# Reading the interface of a minibinder against a LytR/AlgR regulator

The surface this binder covers is a stretch of beta strands and neighbouring loops, where hydrophobic side chains lie among charged ones. It belongs to a LytR/AlgR family response regulator transcription factor from Phaeodactylibacter, and the sequence may represent just one domain.

Target: MKMVSLIPKSNNLRPIAPTTAFNLRRAKIALPTLEGYLFRPVASILYLRAEGNYTMIRFADGSQELICKTLSHVQGMLSQYPQFVRVHRSFTVNIERIDRYVRGKGGFVVMECGTEISVANSKKTHLATAVEQYFGARL

The binder has 64 residues and faces this surface with two helices joined by a loop.

Starting design: NNEDQENAQFKRFSRWLARQLLQLVRRLRRRGLGSPEQIEQLERDYRRTKRRLAAAEAADAAAQ

All structures here are computed, and every statement about binding rests on a prediction of the interface, not a measurement. Each variant edits the incumbent, the best binder design so far.

## Leucine 21 to glutamate

What follows when an acid replaces this leucine in the first helix?

Result: A large predicted loss. Leu21 rests against the target's Tyr54, whereas the glutamate variant cannot be placed reliably on the target. Burying a charge beside that ring is probably costly.

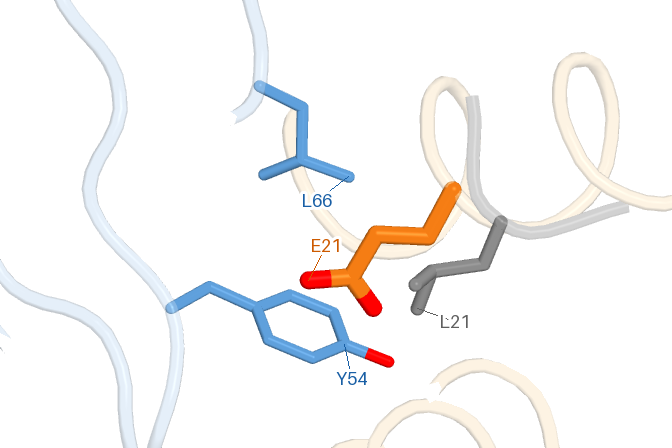
Leucine 21 to glutamate, with the old side chain gray, the new one orange, and target Tyr54 and Leu66 blue. Dashes in these pictures mark polar contacts in a single prediction; a bond that most other predictions lack is treated as absent in the text.

## Leucine 28 to isoleucine

Does isoleucine behave differently from leucine late in the first helix?

Result: The edit is predicted to be harmless, and the incumbent stays. Both isomers lie against the target's Leu34, suggesting that this hydrophobic contact tolerates a change in branching.

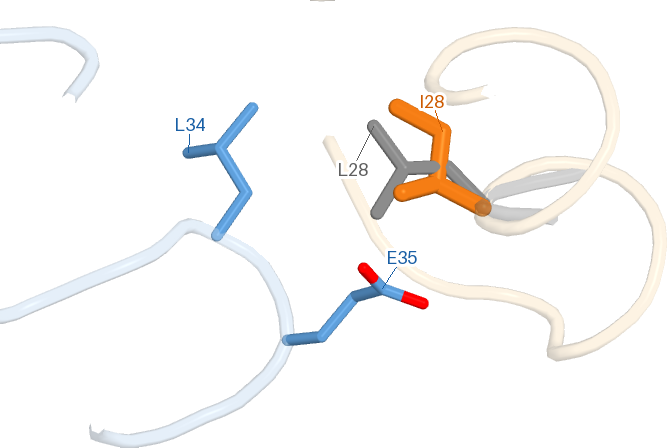
Leucine 28 to isoleucine, beside target Leu34 and Glu35.

## Aspartate 45 to proline

How does the design fare with proline in the second helix?

Result: It comes out far behind in the prediction. Asp45 touches the target's Tyr54 and hydrogen bonds to it; with proline, no dependable bound arrangement emerges. Proline cannot make that bond and tends to break helices, so either effect could contribute.

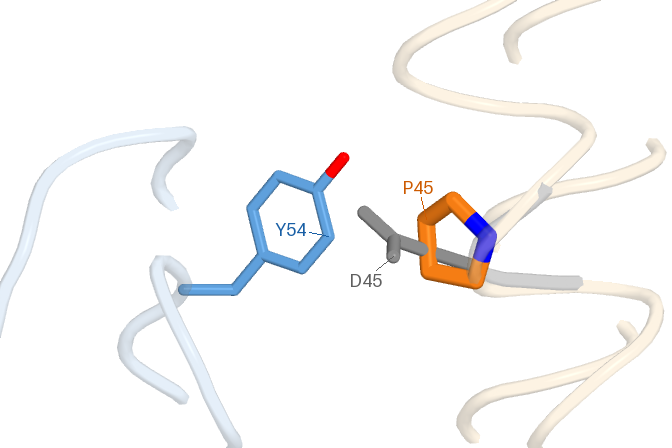
Aspartate 45 to proline, near target Tyr54.

## Leucine 21 to isoleucine

What does isoleucine do at position 21?

Result: The modelled interaction is about as strong as before, and leucine stays. Ile21 still meets the target's Tyr54, which binder Leu17 now also reaches. Given the glutamate result, hydrophobic character seems to matter more here than exact shape.

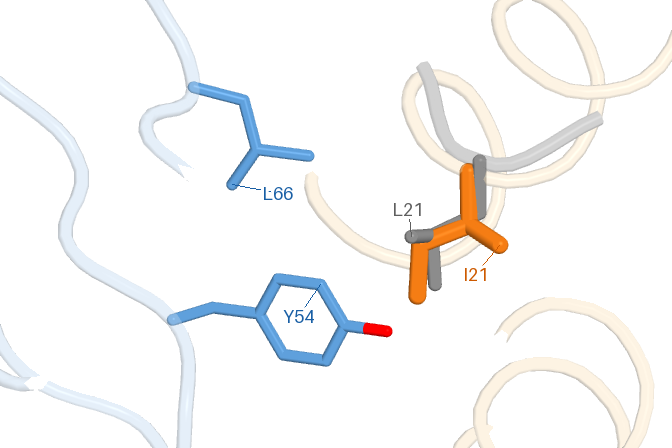
Leucine 21 to isoleucine, with target Tyr54 and Leu66.

## Leucine 28 to serine

How does a small, polar serine compare at position 28?

Result: This variant is less likely to bind, by the model. Serine only grazes the target's Leu34, and binder Leu24 loses its contact with target Glu35. Leucine and isoleucine apparently supply nonpolar bulk that serine lacks.

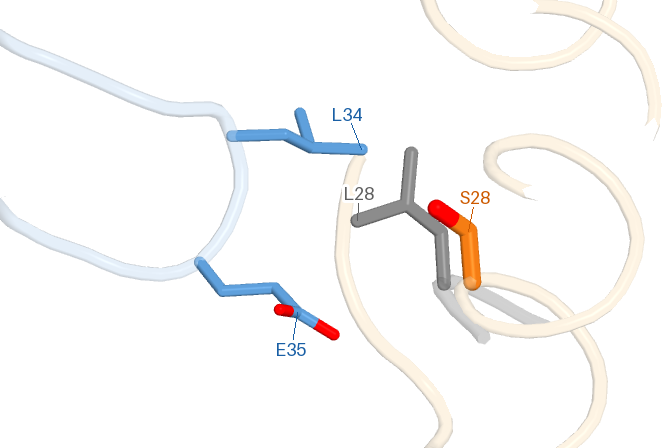
Leucine 28 to serine, near target Leu34 and Glu35.

## Glutamine 41 to serine

What comes of shortening this second-helix glutamine to serine?

Result: The prediction is essentially unchanged, and the edit is not kept. Either side chain merely brushes the target's Tyr54, so there seems little to lose.

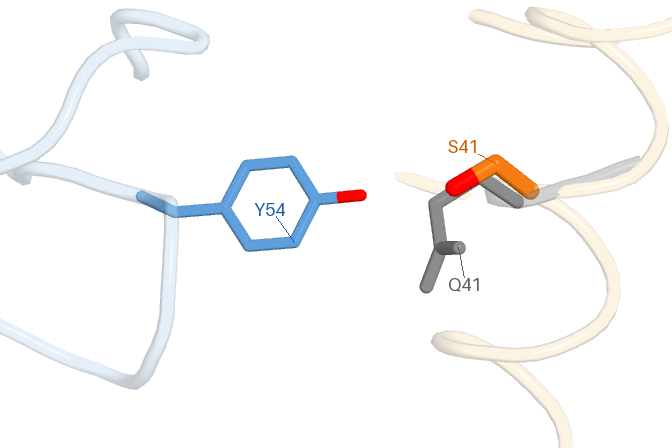
Glutamine 41 to serine, beside target Tyr54.

## Phenylalanine 13 to lysine and leucine 24 to histidine

What happens when lysine and histidine enter the first helix together?

Result: The pair is predicted to be very harmful. In the incumbent, Phe13 lies across the target's Arg49, Glu51 and Met56, while Leu24 meets target Glu35. The variant has no trustworthy position on the target. Making two hydrophobic side chains polar plausibly spoils the binding face, but their effects cannot be separated.

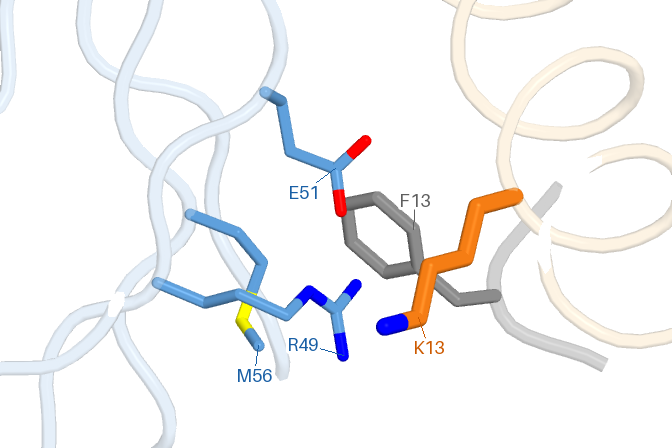
Phenylalanine 13 to lysine, with target Arg49, Glu51 and Met56.

## Tryptophan 16 to asparagine

What is the effect of asparagine midway along the first helix?

Result: The modelled interaction gets weaker. Trp16 covers the target's Met56, Gln64, Glu65 and Leu66, whereas Asn16 offers just a hydrogen bond to Gln64. Binder Phe13 trades target Glu51 and Met56 for Phe91, and binder Arg52 loses its salt bridge to target Glu51, although binder Gln38 picks up target Leu34. The broad ring may help seat the whole binder.

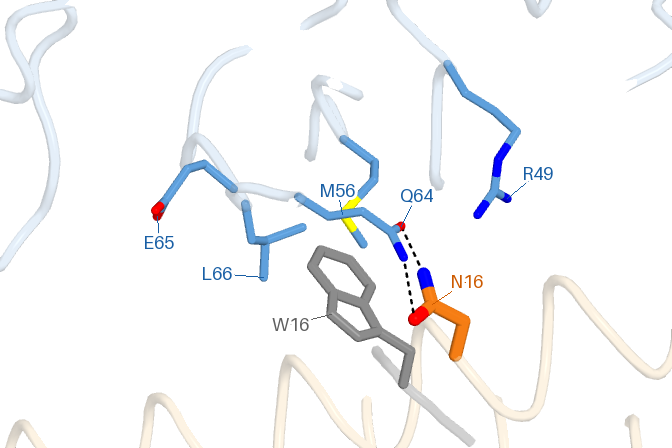
Tryptophan 16 to asparagine, among target Met56, Gln64, Glu65 and Leu66.

## Glutamine 9 to asparagine and tryptophan 16 to phenylalanine

How do a shorter amide and a smaller ring fare together in the first helix?

Result: The variant is much less likely to bind, by the model. Phe16 keeps the target's Met56 and Gln64 but gives up Glu65 and Leu66. Gln9 skims target Arg49 and Glu116, and Asn9 only the former. New contacts from binder Leu17 and Leu42 to target Tyr54 and Leu34, respectively, do not compensate. Reduced ring coverage may contribute, but neither edit is tested alone.

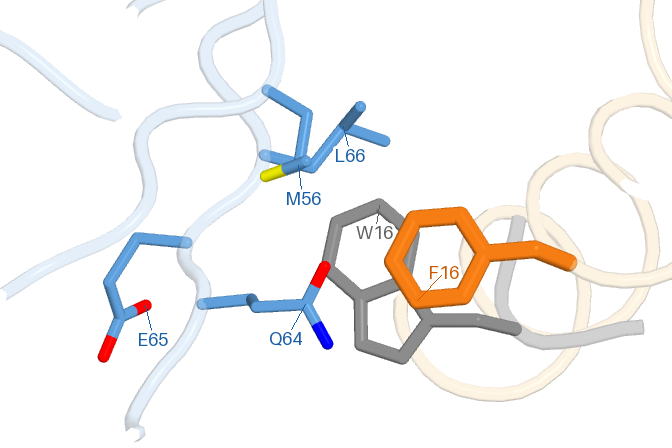
Tryptophan 16 to phenylalanine, with target Met56, Gln64, Glu65 and Leu66.

## Phenylalanine 13 to isoleucine

What happens when branched isoleucine replaces the ring at position 13?

Result: A predicted loss. Ile13 holds on to the target's Glu51 but not Arg49 or Met56. A flat ring probably spans these long side chains more effectively.

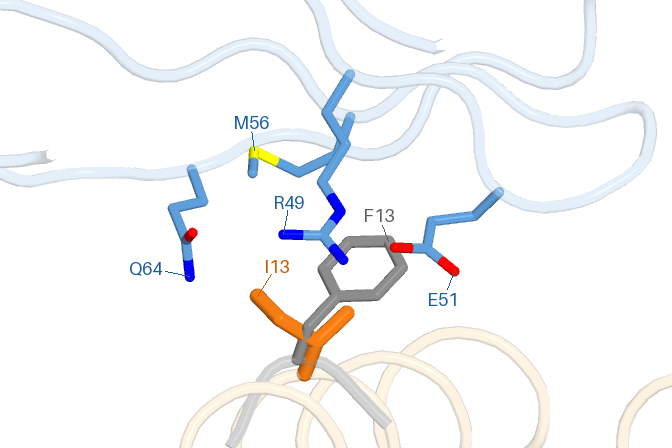
Phenylalanine 13 to isoleucine, near target Arg49, Glu51 and Met56.

## Phenylalanine 10 to arginine

How does the design respond to arginine at this first-helix position?

Result: It comes out ahead in the prediction and becomes the incumbent. Phe10 has no consistent target partner, and Arg10 only just reaches the target's Arg49, a like charge, which does not explain the gain. The benefit may be indirect: binder Glu6 now hydrogen bonds to target Ser118, and binder Leu17 meets target Tyr54.

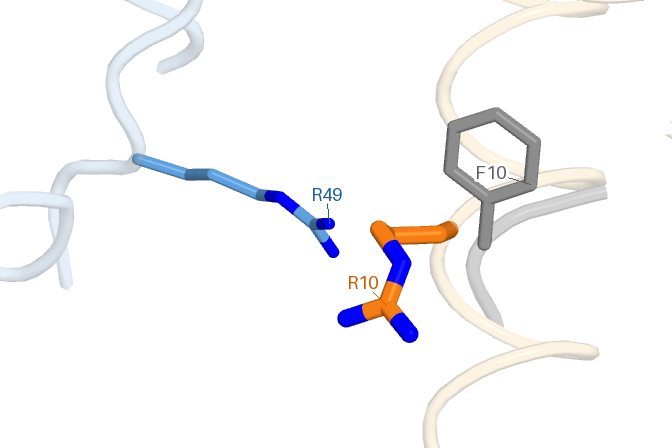
Phenylalanine 10 to arginine, beside target Arg49.

## Phenylalanine 13 to leucine

How does leucine compare with phenylalanine at position 13?

Result: The edit is predicted to be harmful. Leu13 meets the same target residues, Arg49, Glu51 and Met56, so its partners alone do not explain the drop. With isoleucine also behind, the site appears to prefer an aromatic face to a branched chain.

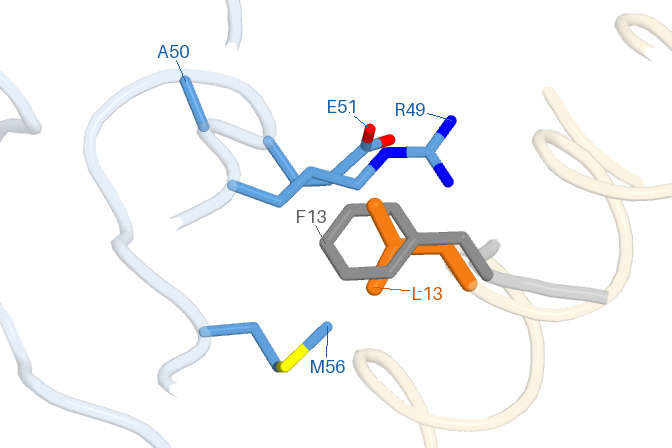
Phenylalanine 13 to leucine, with target Arg49, Ala50, Glu51 and Met56.

## Asparagine 2 to histidine and glutamine 20 to alanine

What do histidine at the tip of the first helix and alanine farther along do together?

Result: The modelled interaction gets stronger, and both edits join the incumbent. Asn2 makes no lasting contact, but His2 settles against the target's Phe108 and Glu116 and hydrogen bonds to Glu116 and Ser118. Its polar ring seems suited to this mixed patch. Ala20 retains glutamine's contact with target Leu66.

Binder Gln5, Gln9 and Leu21 gain contacts with target Glu116, Thr115 and Leu66, respectively, while binder Leu17 leaves target Tyr54. Histidine may anchor the tip and alanine may let the helix sit closer, but neither can be credited separately.

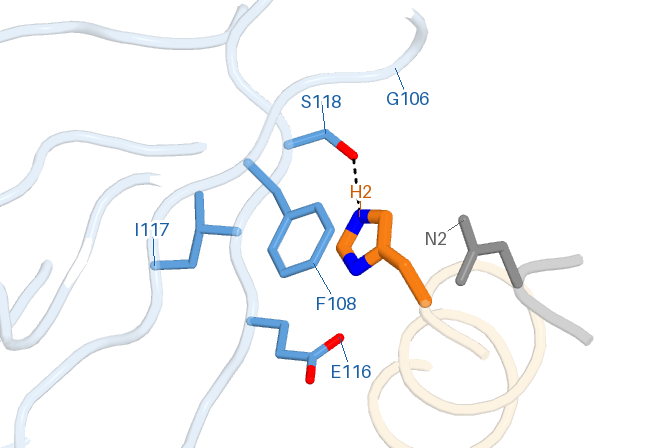
Asparagine 2 to histidine, among target Phe108, Glu116 and Ser118.

## Glutamine 5 to arginine and leucine 21 to isoleucine

What comes of pairing arginine early in the first helix with isoleucine at position 21?

Result: The variant comes out about level in the prediction, and the incumbent stays. Arg5 adds a salt bridge to the existing contact with target Glu116, while Ile21 keeps target Tyr54 but loses Leu66. Binder Phe13 gains target Ala50 and binder Leu17 regains target Tyr54, but binder Gln9 leaves target Thr115. These shifts may cancel, or each may matter little.

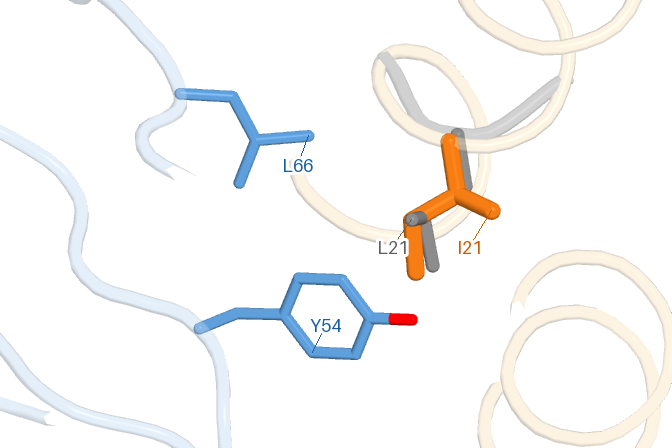
Leucine 21 to isoleucine, beside target Tyr54 and Leu66.

## Arginine 52 to lysine

Does it matter which basic residue occupies this second-helix position?

Result: Lysine is predicted to be harmless, though it is not carried forward. Both side chains form a salt bridge with the target's Glu51, suggesting that either positive group serves.

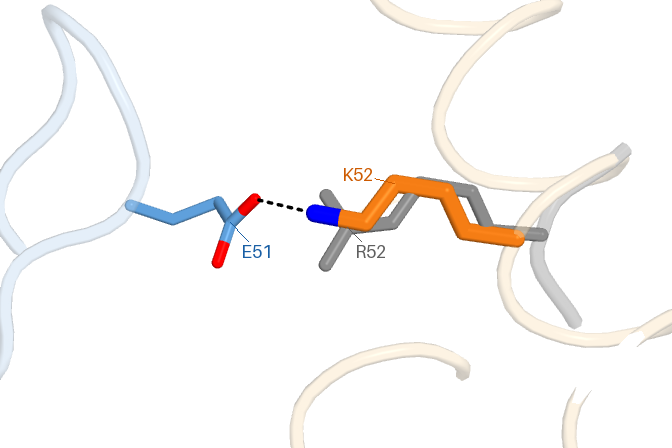
Arginine 52 to lysine, near target Glu51.

## Glutamine 5 to arginine

What does arginine at position 5 do on its own?

Result: There is no clear predicted gain or loss, so glutamine remains. Arg5 lies against the target's Glu116 as Gln5 does, and adds a salt bridge. Such pairs often yield little when water competes for both charges, which may be the case here.

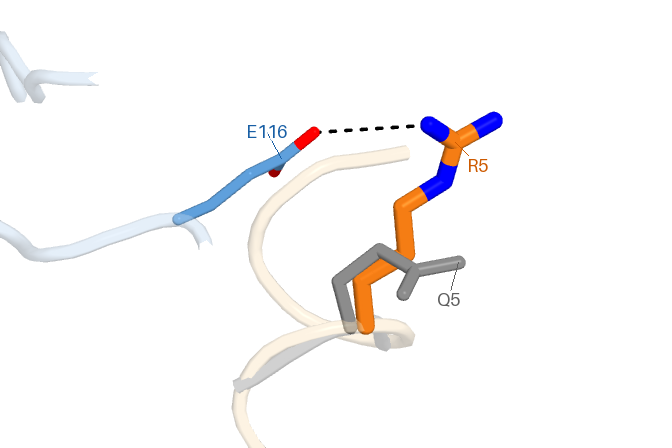
Glutamine 5 to arginine, beside target Glu116.

## What this target wants from a binder

The best design combines phenylalanine 10 to arginine, asparagine 2 to histidine and glutamine 20 to alanine. It comes out far ahead of the start in the prediction, and its interface is modelled with confidence.

Final design: NHEDQENAQRKRFSRWLARALLQLVRRLRRRGLGSPEQIEQLERDYRRTKRRLAAAEAADAAAQ

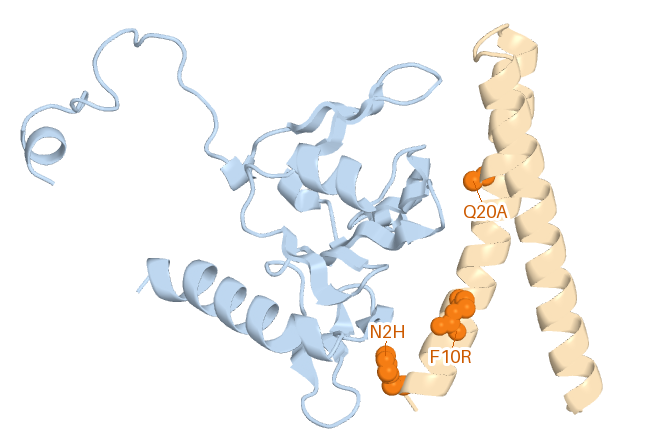
The final complex, with the target pale blue, the binder pale orange, and side chains that differ from the start as orange spheres.

The predictions favor an aromatic centre on the binder's first helix: Phe13 over the target's Arg49, Glu51 and Met56, and Trp16 across target Met56 and Gln64 through Leu66. They also favor bulky hydrophobic residues at binder positions 21 and 28, facing target Tyr54 and Leu34, where leucine and isoleucine do about equally well. On the second helix, the favored design keeps Asp45 bonded to target Tyr54, and either arginine or lysine at position 52 can pair with target Glu51.

Beyond this centre, the predicted gains accompany contacts between the start of the first helix and the target strand carrying Thr115, Glu116 and Ser118. The binder residues introduced with those gains are Arg10 and, as a pair, His2 and Ala20. An extra salt bridge from position 5 brings no evident predicted benefit.

The model disfavors glutamate at binder position 21, serine at 28, proline at 45, leucine or isoleucine at 13, and asparagine at 16. It also disfavors Lys13 with His24, and Asn9 with Phe16, each judged only as a pair.